User: How can a minibinder grip helices whose greasy side chains lie among charged ones? The target is Helicobacter flagellar protein FlgN.

Target sequence: MLHQYLKDAICELKKLIELTQTDIADLSEAKNEVIFQRLPYKESLIKSFEQKKSLIDSAMVTLRDNNPQKSLSDLLDQEALDLLDELKIALKELKELNKGYAKSVYAVNEFYTSLLRKIVPHENNGYGGYAKPQQSFLTIQV

Starting binder: EDEDEDEDEDEDDNEEIDPNTLEGLIKWIRQTIRRFKRIMRRVIGKRFMNRLDSMLHFLIPELGLPDN

The two are predicted to dock like this:
Amino acid sequence: MLHQYLKDAICELKKLIELTQTDIADLSEAKNEVIFQRLPYKESLIKSFEQKKSLIDSAMVTLRDNNPQKSLSDLLDQEALDLLDELKIALKELKELNKGYAKSVYAVNEFYTSLLRKIVPHENNGYGGYAKPQQSFLTIQV
Amino acid sequence: EDEDEDEDEDEDDNEEIDPNTLEGLIKWIRQTIRRFKRIMRRVIGKRFMNRLDSMLHFLIPELGLPDN
Repeated sequence: MLHQYLKDAICELKKLIELTQTDIADLSEAKNEVIFQRLPYKESLIKSFEQKKSLIDSAMVTLRDNNPQKSLSDLLDQEALDLLDELKIALKELKELNKGYAKSVYAVNEFYTSLLRKIVPHENNGYGGYAKPQQSFLTIQV
Repeated sequence: EDEDEDEDEDEDDNEEIDPNTLEGLIKWIRQTIRRFKRIMRRVIGKRFMNRLDSMLHFLIPELGLPDN
């Protein structure tokens, strides 16, 4: 059970890594529509991974609770330890990849937000108050 | 999986967009912003990133080292 949960979680993370690499490439080419079309599949992978994470967490807690005098590394066979290391590597890779993707998505979103403000200034909103770095005539009168 | 995103998605998807008019361009830009905000919330937002970190935090101490 634990080995299969680990294998499935790793597989789902590797798919997410590949899809995110594709999203980053498509974003750099302004191919926004294929990124948006891919999102539901990415979300389904995320949900599936979170289910596997819950199953793995439960299995690990049970193992530790049933053997409180031993470390988990002593309770796991070599295949499980290798899979956990592979899982760790995939998690770190996806985390770093998502950080880079996030920076790009924020930059593109800020670009479109700025463009909208130039086209429709009062949607900028609504404060006219702003600012107005005007200079009022608040000058000194000596 | 269960949040306010559906509201924005439905509104944008239902509008006809003519990219050759100013109104159409504005609608397209607004739709694009909302779709990227959905990505920021669903895929690269704190919820998912925190769950990745939580799992790393569990795995790394059991194997001996914090790693980030």

Model: It must bury hydrophobic surface without stranding charges. Every structure and binding effect here is a computational judgment, not a measurement. Each variant is compared with the template, the best design so far.

User: Which binds more strongly, the template or I29P with R47K?

Model: The template, by a wide predicted margin. Binder Ile29, in helix 1, lies against target Tyr112, Leu115 and Leu116, while Arg47, in helix 2, has no steady partner. The variant cannot be placed reliably, plausibly because proline disrupts the helix.

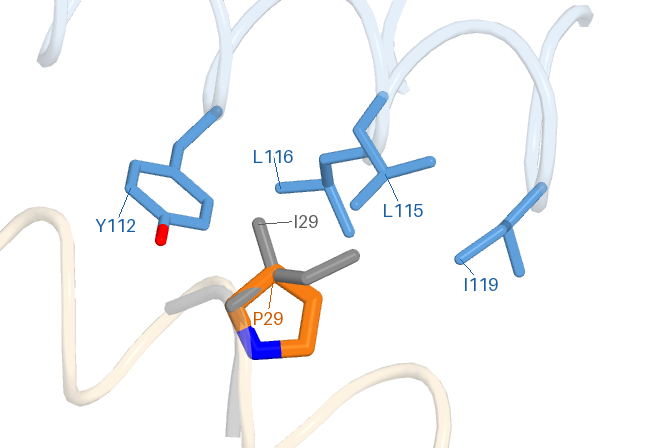
I29P near target Tyr112, Leu115 and Leu116, with the old side chain gray, the new orange and target residues blue. In every panel, a dashed line is a polar contact in that particular model; a bond that most other predictions lack is treated as absent in the text.

User: What do E1D and F58S do to engagement?

Model: Probably weaken it. The binder's N-terminal residue hardly participates either way. In helix 2, Ser58 hydrogen-bonds to target Lys53, apparently a poor exchange for Phe58's hydrophobic contact with target Met60 and Leu72.

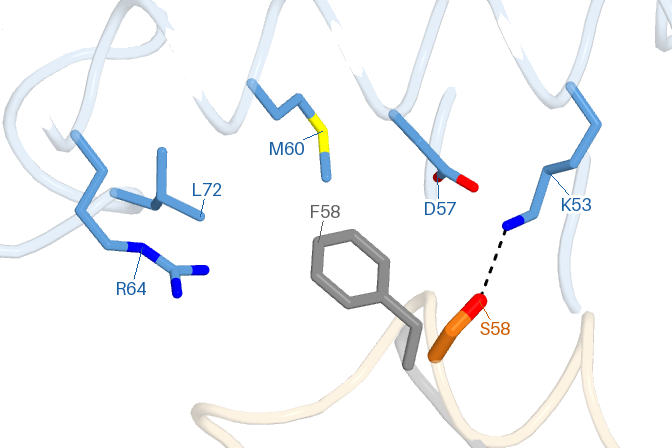
F58S near target Lys53, Met60 and Leu72.

User: Could F36L with L52Q tighten the hold?

Model: No, a looser hold is predicted. In helix 1, the smaller Leu36 gives up target Leu27, Asn32 and Tyr112. In helix 2, polar Gln52 touches target Leu91 instead of Leu94 and Lys95. Either change could be responsible.

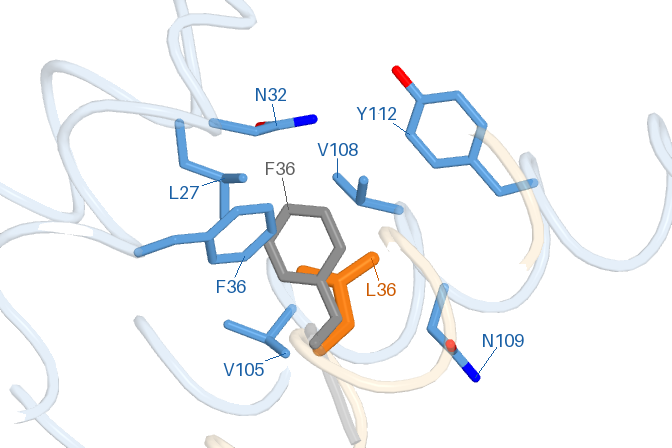
F36L near target Leu27, Asn32 and Tyr112.

User: How does W28M with F48I rank?

Model: Far below the template in predicted binding, with no dependable placement. Binder Trp28 rests on target Tyr112, and Phe48 on target Ile46 and Leu94. Each helix loses a broad ring, which smaller side chains may not replace.

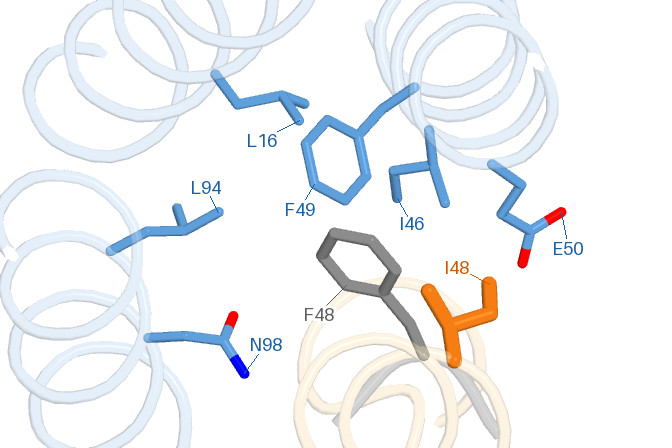
F48I near target Ile46 and Leu94.

User: What follows from I26Y and L63V?

Model: Probably weaker engagement. In helix 1, Tyr26 keeps target Leu116 and Val120 but loses Ile119, perhaps fitting less snugly. In helix 2, Leu63 only grazes target Leu81, while Val63 makes a backbone hydrogen bond to target Lys88.

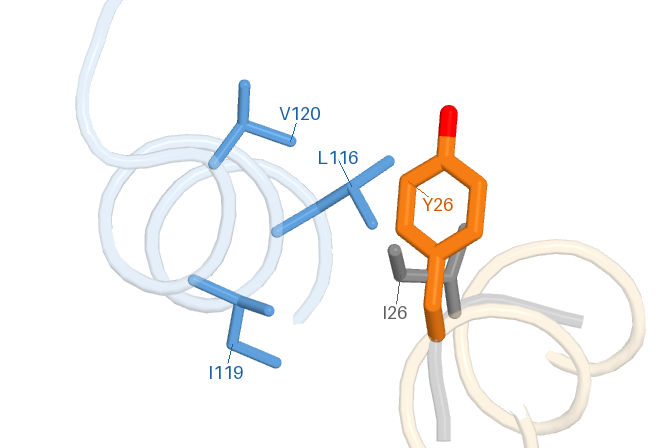
I26Y near target Leu116, Ile119 and Val120.

User: Could L52D with L59I grip more tightly?

Model: No, the modelled grip loosens and the binder sits differently. Its leucines contact target Leu94 and Lys95, and Leu87 and Lys88, respectively. Asp52 finds no steady partner and Ile59 merely brushes target Phe111. Burying aspartate is likely costly.

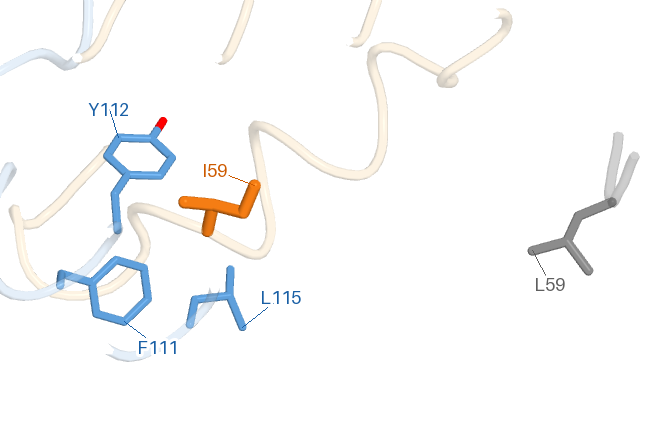
L59I near target Phe111, with the old binder overlaid on the new pose.

User: Which is stronger, R35M with I44N or the template?

Model: The template is predicted to be far stronger. In helix 1, Arg35 pairs with target Glu33, and Ile44 nestles against target Asn98, Tyr101, Ala102 and Val105. The variant repositions, with Met35 on target Val105, Tyr106 and Asn109, and Asn44 scarcely engaged. Asparagine may be too polar for isoleucine's niche.

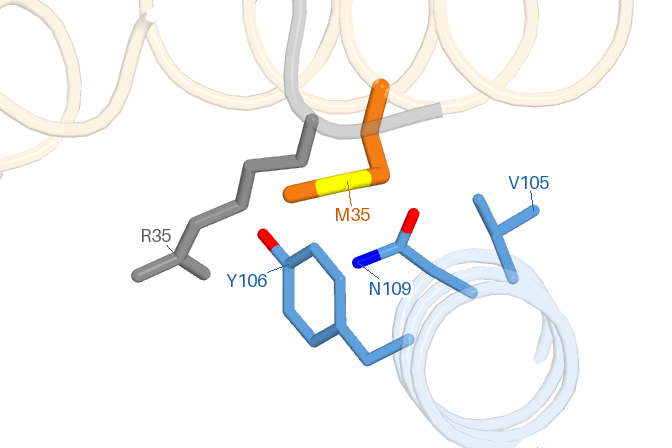
R35M near target Val105, Tyr106 and Asn109, with the old binder overlaid on the new pose.

User: What should M49D with L59D do?

Model: Probably weaken engagement. In helix 2, Met49 lies along target Lys95 and Asn98, whereas Asp49 only skims Asn98. Asp59 loses leucine's contacts. Short carboxylates seem poor replacements for hydrocarbon, even beside lysines.

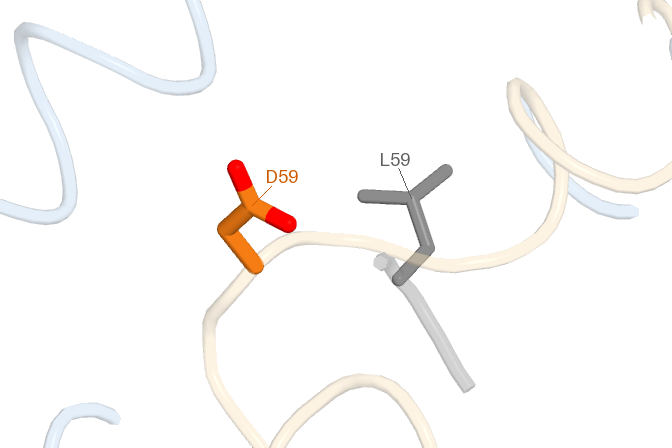
L59D, with the old binder overlaid on the new pose and no target residue close enough to draw.

User: Could L52I with M55A tighten the hold?

Model: No, it is expected to loosen. Binder Ile52 keeps leucine's partners and adds target Leu91. Further along helix 2, Ala55 retains target Lys53 but loses methionine's reach to Phe49, Leu87 and Leu91, probably leaving a hydrophobic gap.

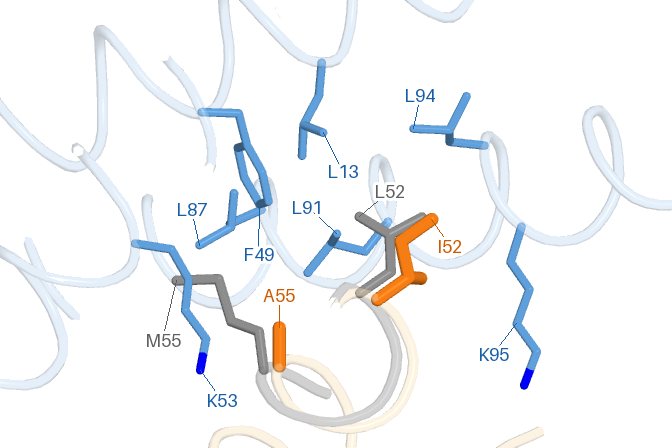
L52I and M55A near target Phe49, Leu87, Leu91 and Leu94.

User: How does M40R with R51S compare?

Model: The variant appears stronger in the prediction and becomes the template. In helix 1, Arg40 keeps target Val105 and Tyr106 but drops Asn109. In helix 2, Ser51 gives up a salt bridge to target Glu50. Meanwhile, binder Leu52 gains target Leu91, and binder Ser54 hydrogen-bonds to target Lys53. Helix 2 may settle better, though neither substitution earns the credit alone.

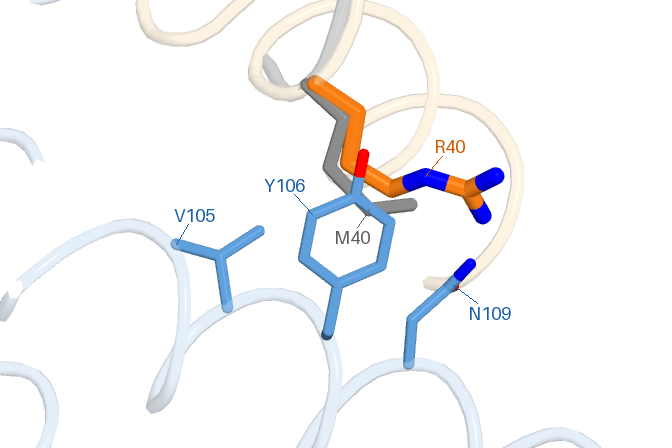
M40R near target Val105, Tyr106 and Asn109.

User: What is the consequence of R47Y with F48H?

Model: Probably weaker engagement, in a different orientation. Binder position 47 moves from grazing target Glu50 to lying on Leu116 and Ile119. His48 loses phenylalanine's contacts with target Ile46, Phe49 and Leu94, a patch that may disfavor a polar ring.

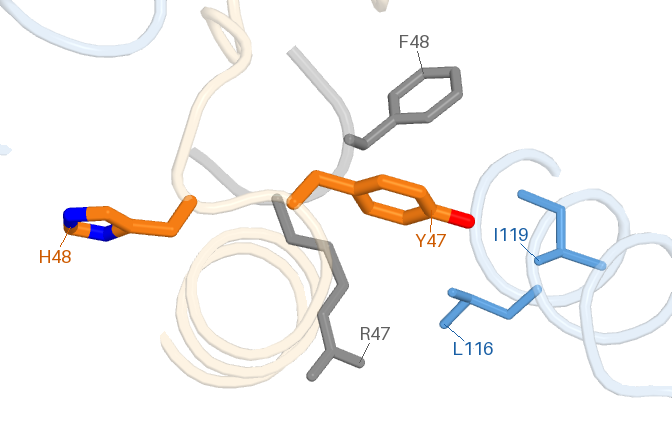
R47Y and F48H with target Leu116 and Ile119, the old binder overlaid on the new pose.

User: Could R42K with L65M hold more tightly?

Model: No, the predicted hold stays similar, so the template stands. In helix 1, Lys42 still touches target Glu43 but loses the salt bridge. In the binder's tail loop, Met65 keeps target Leu84 and adds Asp85.

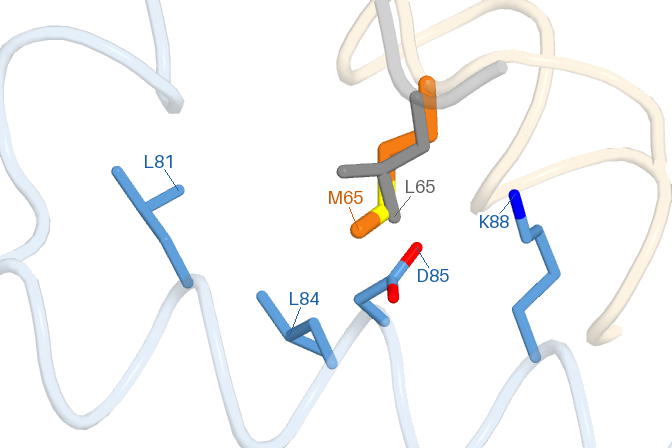
L65M near target Leu84 and Asp85.

User: Which wins, D53H with L59H or the template?

Model: The template, with much stronger computed binding. In helix 2, His53 loses aspartate's salt bridge to target Lys95. His59 leaves target Leu84, Leu87 and Lys88 for Arg64, and binder Asp67 loses its pairing with target Lys92. Charge matching and hydrophobic burial both seem to suffer.

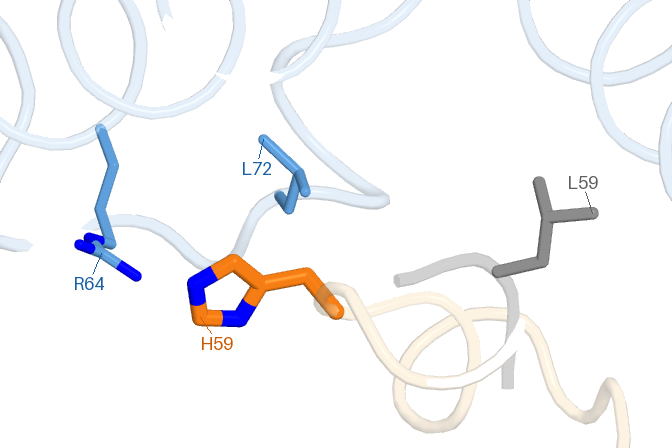
L59H near target Arg64 and Leu72, with the old binder overlaid on the new pose.

User: How do R35Q and E62Q affect engagement?

Model: Probably little, and neither is kept. Binder Gln35 rests on target Phe36 as arginine does. In helix 2, Gln62 forfeits a salt bridge to target Arg64, which therefore looks dispensable.

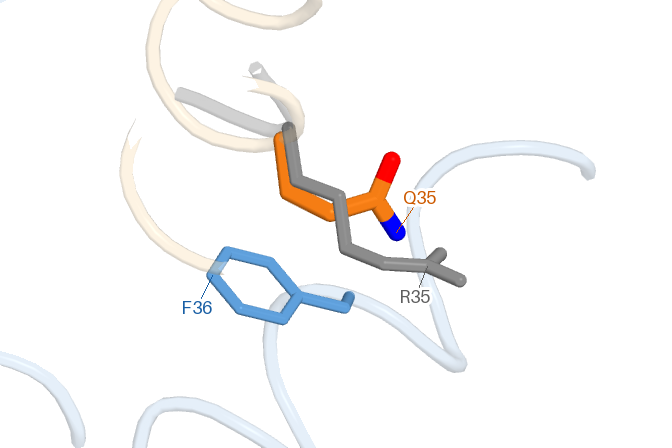
R35Q beside target Phe36.

User: Could R35K with F36L tighten the hold?

Model: No, the modelled hold is similar and the template stays. Binder Lys35 still meets target Phe36. Binder Leu36 keeps target Phe36, Val108 and Asn109 but sheds the ring's other partners. That tolerance hints that L52Q caused the earlier decline, although the templates differ.

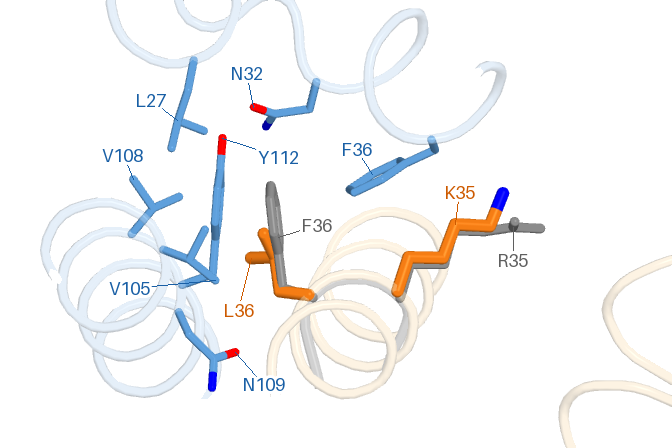
R35K and F36L near target Phe36, Val108 and Asn109.

User: Where does R35F with F48Y rank?

Model: Below the template in predicted strength. Binder Phe35 adds target Leu39 to its contact with Phe36, but Tyr48 keeps only target Ile46, losing Phe49 and Leu94. Its hydroxyl may fit that greasy patch poorly.

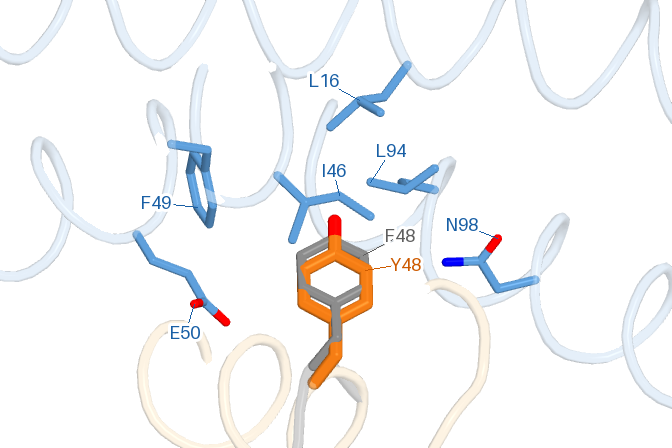
F48Y near target Ile46, Phe49 and Leu94.

User: What do P61H and L65M do?

Model: Probably strengthen engagement, and both are kept. Position 61, in helix 2, has no steady target contact before or after. Met65 again adds target Asp85, and binder Asn68 gains a backbone hydrogen bond to target Lys92. L65M brings no predicted gain alongside R42K, so removing proline may help by easing the helix, but the contacts cannot settle this.

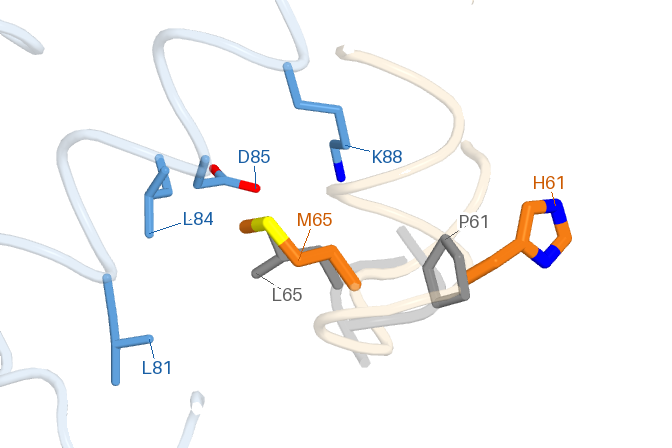
P61H and L65M with target Leu84, Asp85 and Lys88.

User: Which design is best overall, and what does this target want?

Model: The design carrying M40R, R51S, P61H and L65M, which is confidently modelled and predicted to bind far better than the start.

Final binder: EDEDEDEDEDEDDNEEIDPNTLEGLIKWIRQTIRRFKRIRRRVIGKRFMNSLDSMLHFLIHELGMPDN

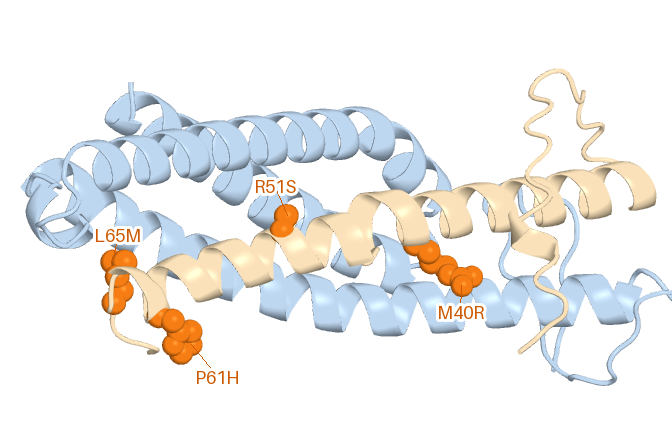
The final complex, with the target pale blue, the binder pale orange and changed side chains as orange spheres.

The predictions favor a hydrophobic face on both binder helices, though paired substitutions leave individual roles uncertain. In helix 1, Ile26, Trp28 and Ile29 cover the target's stretch from Tyr112 to Val120, and Ile44 sits by target Val105. In helix 2, they favor phenylalanine at 48 against target Ile46, Phe49 and Leu94, and sizeable nonpolar side chains at 52, 55, 58 and 59. Binder Asp53 supplies an acid for target Lys95.

There appears to be latitude for lysine or glutamine at binder position 35, leucine at 36, lysine at 42 and glutamine at 62. The predictions argue against proline within the helices, shrinking Met55 or Phe58, and putting polar or charged groups at 44, 48, 52 or 59.